Client: The target is a ferredoxin from Verrucomicrobiota: MSRSLSSGLKKAGIAGAKKHLFLCLGPDCCSPREGEKVWDFLKSESKDLHLEVMRTKVGCFRICTRGPWLVVYPEGIWYAQVTVERCRRILMEHILGGKPVTEWIVAENDLGRPTKM

The starting antibody Fv is: VH: DVQLQESGPSLVKPSQTLSLTCSVTGDSITRNAWSWIRKFPGNRLEYMGYVYYGDTAIYNPSLKSRISITRDTSKNQYYLDLNSVTTEDTATYYCANAVLEYWGQGTLVTVSA VL: DIVLTQSPATLSVTPGNSVSLSCRASQSVLNFLHWYQQKSHESPRLLIKFRSQLESGIPSRFSGSGSGTDFTLSINSVETEDFGMYFCQQSYGQPSTFGGGTKLEIK

Modelled complex:
Amino acid sequence: MSRSLSSGLKKAGIAGAKKHLFLCLGPDCCSPREGEKVWDFLKSESKDLHLEVMRTKVGCFRICTRGPWLVVYPEGIWYAQVTVERCRRILMEHILGGKPVTEWIVAENDLGRPTKM
Amino acid sequence: DVQLQESGPSLVKPSQTLSLTCSVTGDSITRNAWSWIRKFPGNRLEYMGYVYYGDTAIYNPSLKSRISITRDTSKNQYYLDLNSVTTEDTATYYCANAVLEYWGQGTLVTVSA
Amino acid sequence: DIVLTQSPATLSVTPGNSVSLSCRASQSVLNFLHWYQQKSHESPRLLIKFRSQLESGIPSRFSGSGSGTDFTLSINSVETEDFGMYFCQQSYGQPSTFGGGTKLEIK
């Protein structure tokens, strides 16, 4: 059976999502097995909590060190060395609580510069 | 839609414990983080703390020795206990989710002898 | 604690004109700055989250801008239902804190 574009967009959560989480899981930034553990946790926990998020595996952010990387948009917060434990804390405090885990932030850019004409 | 409703006494004597309940309808409390906010006379707002999955609570340090925020998932309720109150704890108390997207209507609690 | 200073304390405006409300933080809060409206006898209402993200159901005449320590809530073409109190709130630091508020009133 072929998947319609409409059903694919709905499965991805595009219309309903309020945040987009990007996880870089190697091989250059971290071991692929460690990265997959974080991805599997992110997937299951976001479903169990019914988070209004999209999530995307990323092969490379061009940093290529100190992974896994978790990036949260629209806030534009870049977290390094994200273990399963750190991912859990980020989901609870940042995603649900609105408060960043400041000790793990490496960079910030929300791409929302004021529009000048 | 998610709705929150505060309940509890409107008058509490000094040195007693202020205890409030927030009843949540429209979603399970296990899927969010839940907070208490108060508004003092004079329009000063204070974020008191919040509780989330695993019953972990984060408190405003100014209240940490006196405050407890707990939840009962079977009743879909969460609670505020504020010990050893004084007249300075007189405020309107609101329940809300931690990102303050959904608010209860608020309840005025007066601390008076 | 991170102190948020809102100015002006009171802003009088004729409906149809545009206004800007200021919130300044004592240290950087990145984009973890949120705006609320509270009318008499009502609960606060979230308008803008994370500096510039318009909350669902909020009119597009509201917008947020700024970064770090200096933030602005803008209301383009103020309507009569917009009068009331406006608060900023930061969620970057512990504890989260609110500004003292700006009262928007009819002139």
């Amino acid at each position: 059976m072929s998947r319609s574009l409409s059903s694919g967009l709905k499965k991805a959560g595009i219309a309903g999502a309020k945040k987009h989480l990007f996880l870089c899981l190697g091989p250059d930034c971290c071991s692929p097995r460690e990265g997959e553990k974080v991805w599997d946790f992110l997937k299951s926990e976001s479903k169990d909590l019914h988070l209004e998020v999209m999530r995307t595996k990323v092969g490379c952010f061009r940093i290529c060190t100190r992974g896994p990387w978790l990036v949260v948009y629209p806030e534009g917060i870049w977290y390094a060395q994200v273990t399963v434990e750190r991912c859990r804390r980020i989901l609870m405090e940042h995603i649900l609580g609105g408060k960043p885990v400041t000790e793990w932030i490496v960079a910030e850019n929300d791409l929302g510069r004021p529009t000048k004409m | 839609d998610v709705q929150l409703q505060e309940s509890g006494p409107s008058l509490v004597k000094p040195s007693q414990t202020l205890s409030l309940t927030c009843s949540v309808t429209g979603d399970s409390i296990t899927r969010n983080a839940w907070s208490w906010i108060r508004k003092f006379p004079g329009n000063r707002l204070e974020y008191m703390g919040y509780v989330y999955y695993g019953d972990t609570a984060i408190y405003n340090p100014s209240l940490k020795s006196r405050i407890s925020i707990t939840r009962d998932t079977s009743k879909n309720q969460y609670y505020l206990d504020l010990n050893s109150v004084t007249t300075e704890d007189t405020a309107t108390y609101y329940c809300a989710n931690a990102v303050l997207e959904y608010w209860g209507q608020g309840t005025l609690v007066t601390v008076s002898a | 604690d991170i102190v948020l200073t809102q100015s002006p304390a009171t802003l009088s405006v004729t409906p149809g004109n545009s206004v800007s409300l200021s919130c300044r933080a004592s240290q950087s809060v990145l984009n973890f700055l949120h705006w609320y409206q509270q009318k008499s006898h009502e609960s606060p209402r979230l308008l803008i989250k994370f500096r510039s993200q318009l909350e669902s159901g909020i009119p597009s005449r509201f917008s947020g801008s700024g970064s770090g320590t200096d933030f602005t809530l803008s209301i383009n073409s103020v309507e009569t239902e917009d009068f009331g109190m406006y608060f900023c709130q930061q969620s970057y630091g512990q504890p989260s804190t609110f500004g003292g508020g700006t009262k928007l009133e009819i002139k």

Where does it sit?

Consultant: The heavy chain meets target Leu49, His50 and a helical stretch from Met92 to Gly97. The light chain covers the Gly98–Pro100 loop and a patch around Ile77 bearing acidic Glu75, Glu108 and Asp110. H: and L: mark the antibody chains, unprefixed residues are the target's, and numbering is sequential along each chain. Every structure and binding effect here is a computed estimate, not a measurement.

Client: What does H:Val99→Gln do?

Consultant: This CDR-H3 valine rests on Gly97. With glutamine, predicted binding is stronger. It hydrogen-bonds to the backbone of Ile95 and Leu96 and lies against Leu96, Gly97 and Gly98. A helix end exposes backbone carbonyls, which probably suit an amide. This becomes the current lead, and each trial starts from the lead of the moment.

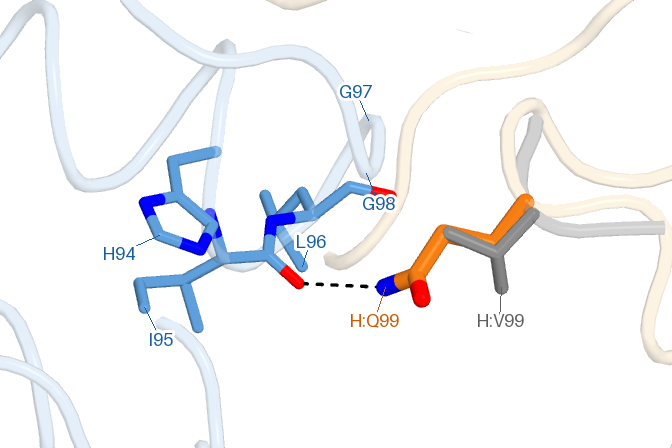
H:Val99→Gln beside Ile95, Leu96 and Gly97, with the old side chain gray, the new one orange and target residues blue. These views use one predicted model apiece and draw its polar contacts as dashes; the text counts only contacts that most of the models share.

Client: And L:Asn31→Arg?

Consultant: In CDR-L1, the asparagine hydrogen-bonds to Glu108, Asp110 and the Glu75 backbone. The swap leaves the score about level and is not kept. Arginine forms a salt bridge with Asp110 and bonds to the Pro74 backbone, apparently trading one polar network for another of similar worth.

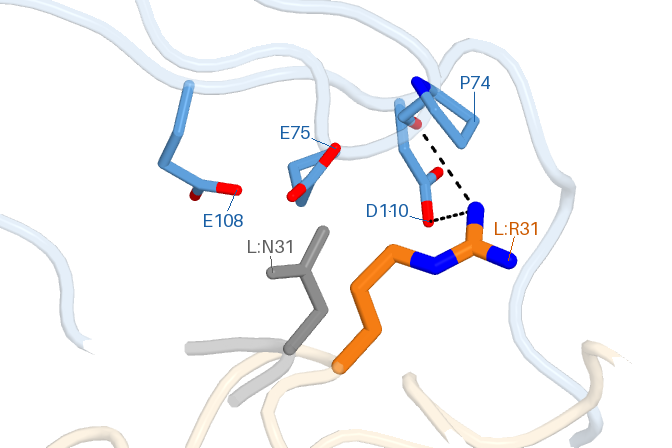
L:Asn31→Arg with Pro74, Glu75, Glu108 and Asp110.

Client: What about its neighbor, L:Phe32→Val?

Consultant: The ring touches Ile77, His94, Gly98, Lys99 and Pro100. Valine is predicted to bind about equally well, so the current lead stays. It reaches only Pro100, but new contacts elsewhere, including L:Phe50 against that proline, may compensate.

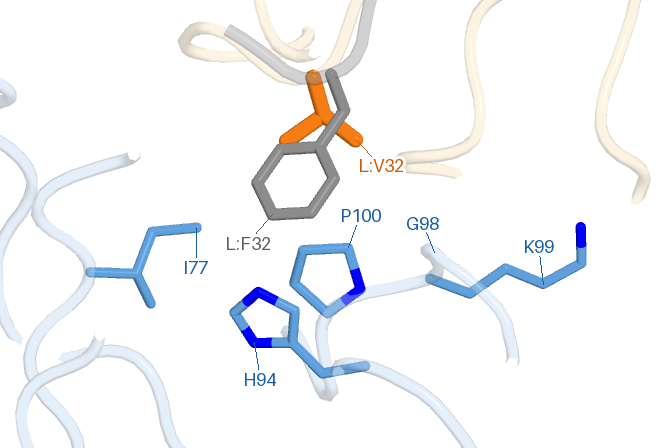
L:Phe32→Val with Ile77, His94 and Pro100.

Client: How does H:Tyr53→Phe fare?

Consultant: This CDR-H2 tyrosine leans on Arg88 and Met92. Predicted binding is essentially unchanged, and tyrosine stays. Phenylalanine keeps the same partners, suggesting the hydroxyl adds little in this design.

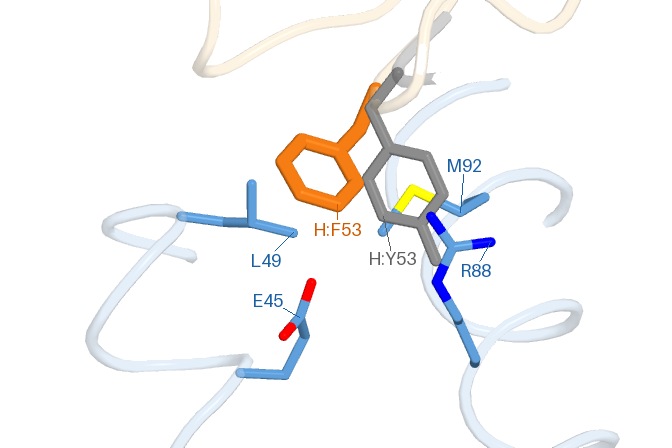
H:Tyr53→Phe near Arg88 and Met92.

Client: And L:Tyr92→Arg?

Consultant: In CDR-L3, the tyrosine lies against Pro100 and Thr102. Arginine is inferior by the score. It holds Pro100 but loses Thr102, perhaps because a flexible chain covers this surface less well than a ring.

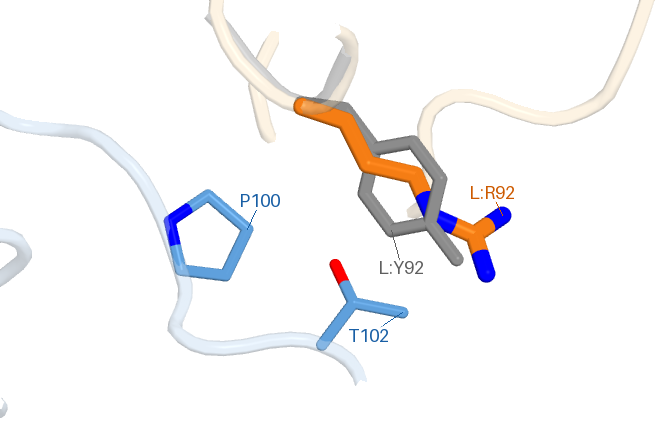
L:Tyr92→Arg with Pro100 and Thr102.

Client: What happens with L:Ser96→Leu?

Consultant: This CDR-L3 serine only grazes Lys99. Predicted binding is far weaker with leucine. No reliable complex emerges, so there are no new contacts to read; the larger side chain may simply lack room.

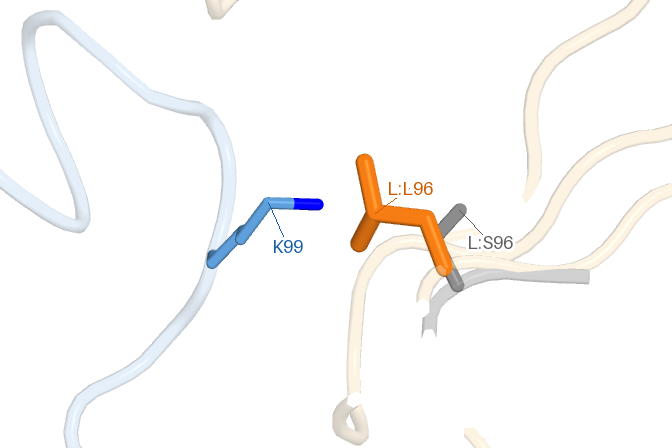
L:Ser96→Leu near Lys99, overlaid on the earlier design's pose.

Client: And H:Asn32→Met?

Consultant: The asparagine, in CDR-H1, just brushes Leu96. The variant is predicted to bind much worse, and its placement is uncertain. So faint a contact does not explain the loss.

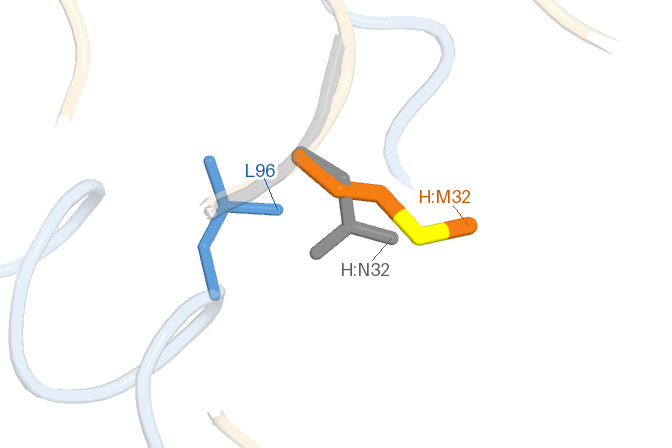
H:Asn32→Met near Leu96, overlaid on the earlier design's pose.

Client: What about H:Asn32→His?

Consultant: It replaces the same light touch on Leu96 and is also far inferior by the score, again without a dependable pose. Since both a nonpolar and a polar replacement fare badly, asparagine's size or its support of the loop may be what matters.

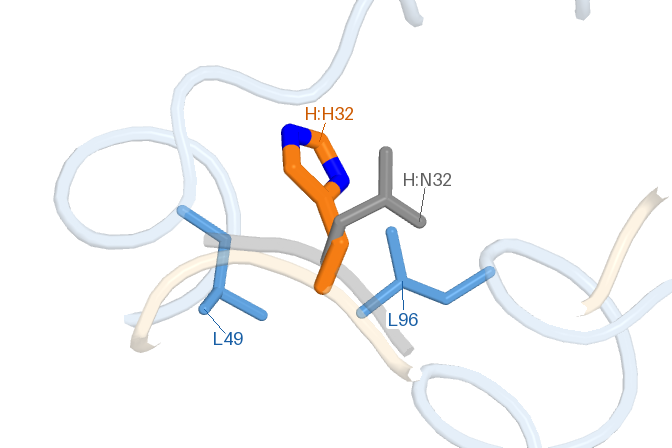
H:Asn32→His near Leu49 and Leu96, overlaid on the earlier design's pose.

Client: What does L:Leu30→Phe do?

Consultant: This CDR-L1 leucine touches Glu108. Phenylalanine is superior by the score and joins the current lead. It spreads over Glu75, Ile77, Glu108, Asn109 and Asp110, and that broader coverage likely helps. Elsewhere, L:Asn31 loses its bond to Glu108, while H:Tyr52 gains one to Glu93 and H:Tyr47 one to Lys99.

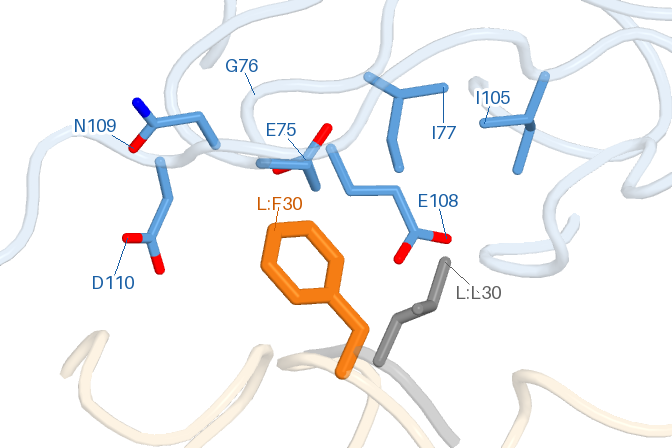
L:Leu30→Phe with Glu75, Ile77, Glu108, Asn109 and Asp110.

Client: And H:Tyr53→Arg?

Consultant: The tyrosine now rests on Met92 alone. Arginine makes predicted binding much weaker, with no trustworthy docking. A positive charge may be unwelcome beside nonpolar Met92 and nearby Arg88.

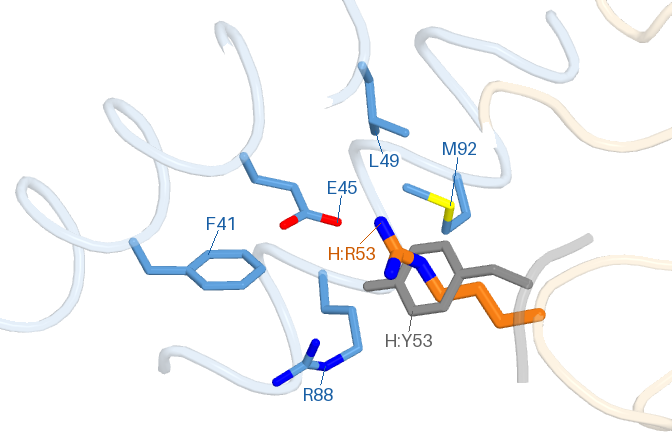
H:Tyr53→Arg near Arg88 and Met92, overlaid on the earlier design's pose.

Client: What about the reversal, H:Gln99→Val?

Consultant: Glutamine bonds to the Ile95 and Leu96 backbone and contacts Leu96 through Gly98. Valine is predicted to bind far worse, and the complex cannot be placed with confidence. Its side chain cannot make those bonds, which supports their importance. Still, the starting design docks with valine, so the cost seems to depend on context.

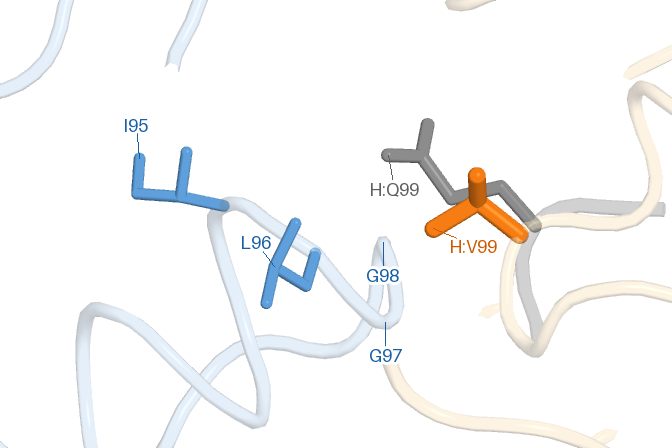
H:Gln99→Val beside Ile95 through Gly98, overlaid on the earlier design's pose.

Client: And L:Tyr92→Phe?

Consultant: In the current lead, this tyrosine touches Pro100, Thr102 and Glu108, and hydrogen-bonds to Glu108. Phenylalanine proves far inferior by the score and yields no convincing pose. Only the hydroxyl is removed, so the lost Glu108 bond is a plausible cause.

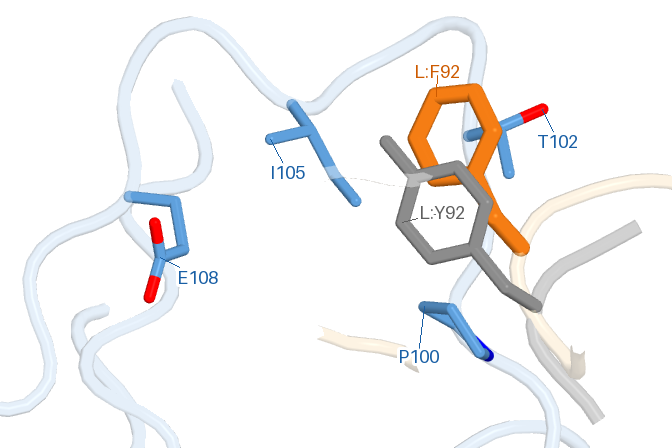
L:Tyr92→Phe with Pro100, Thr102 and Glu108.

Client: How does H:Tyr53→Phe fare in the current lead?

Consultant: The tyrosine's partner is still Met92. This time predicted binding is much weaker. Phenylalanine has no consistent target contact, and H:Ala98 loses a backbone bond to Lys99. The contacts do not explain why a previously neutral swap costs so much, but it shows that results need not transfer between leads.

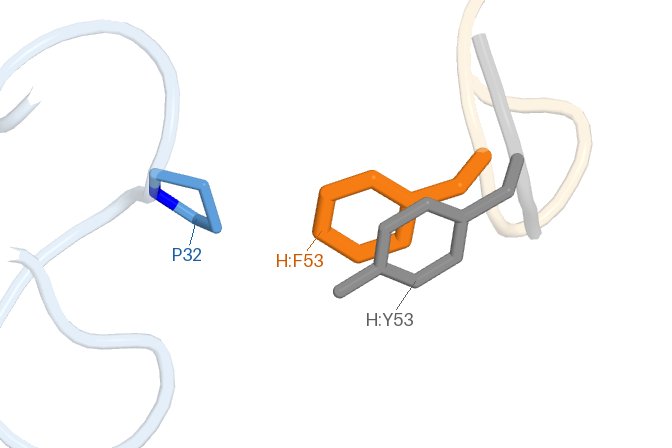
H:Tyr53→Phe with target Pro32, the old binder overlaid on the new pose.

Client: And H:Tyr53→Pro?

Consultant: Again it replaces a ring resting on Met92. Proline is predicted to bind better and enters the current lead. It touches both Met92 and Leu96, and H:Ala33 regains its starting contact with Leu96. A compact, rigid residue may settle the loop against this nonpolar helix face; evidently a hydroxyl is not required here.

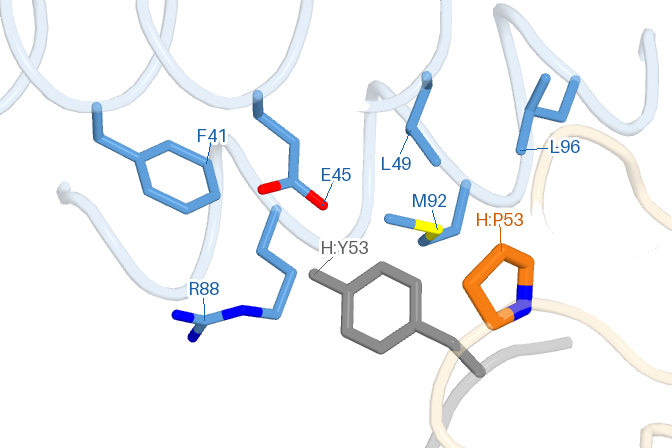
H:Tyr53→Pro with Met92 and Leu96.

Client: What does L:Ser91→Asn do?

Consultant: This CDR-L3 serine hydrogen-bonds to the Gly98 backbone. The score hardly moves, so serine stays. Asparagine keeps that bond and adds bonds to Lys99 and the Gly97 backbone, but H:Tyr47 and H:Tyr50 lose their packing on Lys99. The gains and losses may cancel.

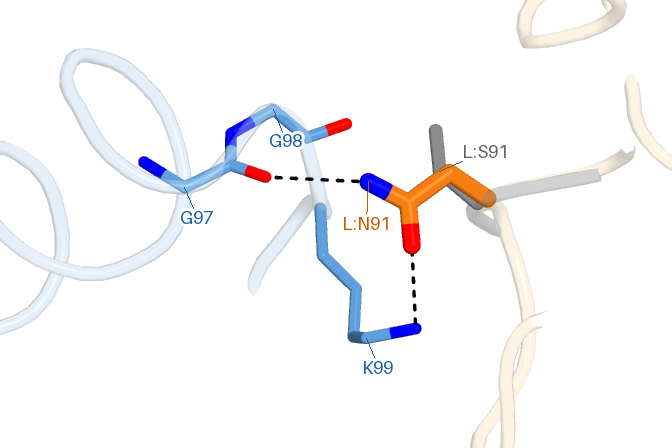
L:Ser91→Asn with Gly97, Gly98 and Lys99.

Client: And H:Ala33→Met?

Consultant: The alanine, in CDR-H1, sits against Leu96. With methionine, predicted binding is weaker. It reaches Met92 and Gly97 instead, while H:Pro53 loses Leu96 and H:Arg31 loses Leu49. The extra bulk probably disturbs a close fit.

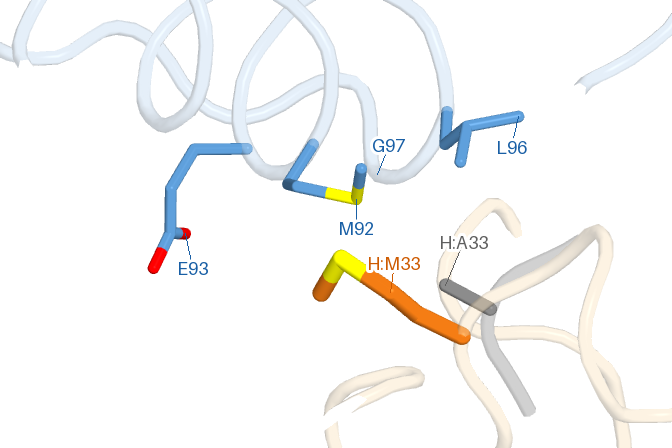
H:Ala33→Met with Met92, Leu96 and Gly97.

Client: Which design is best overall?

Consultant: The one carrying H:Val99→Gln + L:Leu30→Phe + H:Tyr53→Pro. It is predicted to bind far better than the start, with a confidently modelled interface.

Its sequence is: VH: DVQLQESGPSLVKPSQTLSLTCSVTGDSITRNAWSWIRKFPGNRLEYMGYVYPGDTAIYNPSLKSRISITRDTSKNQYYLDLNSVTTEDTATYYCANAQLEYWGQGTLVTVSA VL: DIVLTQSPATLSVTPGNSVSLSCRASQSVFNFLHWYQQKSHESPRLLIKFRSQLESGIPSRFSGSGSGTDFTLSINSVETEDFGMYFCQQSYGQPSTFGGGTKLEIK

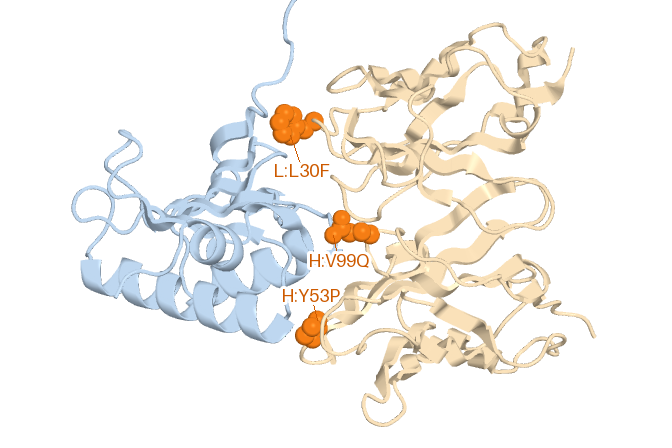
The final complex, with the target pale blue, the binder pale orange and the side chains changed from the start as orange spheres.

Client: So what does this target want from a binder?

Consultant: The predictions favor glutamine at H:99, bonding to the backbone at the helix end, and compact nonpolar residues at H:53 and H:33, proline and alanine, against Met92 and Leu96. On the light chain they favor phenylalanine at L:30, covering Ile77 and Glu108 through Asp110, and tyrosine at L:92, with its ring on Pro100 and a hydrogen bond to Glu108.

Around these, H:Tyr52 bonds to Glu93 and L:Arg51 pairs with Asp110, though no trial tests either. L:31, L:32 and L:91 each tolerate the swap tried, so a change in the number of contacts alone is a poor guide.

The predictions argue against extra bulk at H:32, H:33 and L:96, arginine at H:53 or L:92, and removing the polar groups at H:99 or L:92. Even phenylalanine at H:53 is best avoided once L:Phe30 is in place.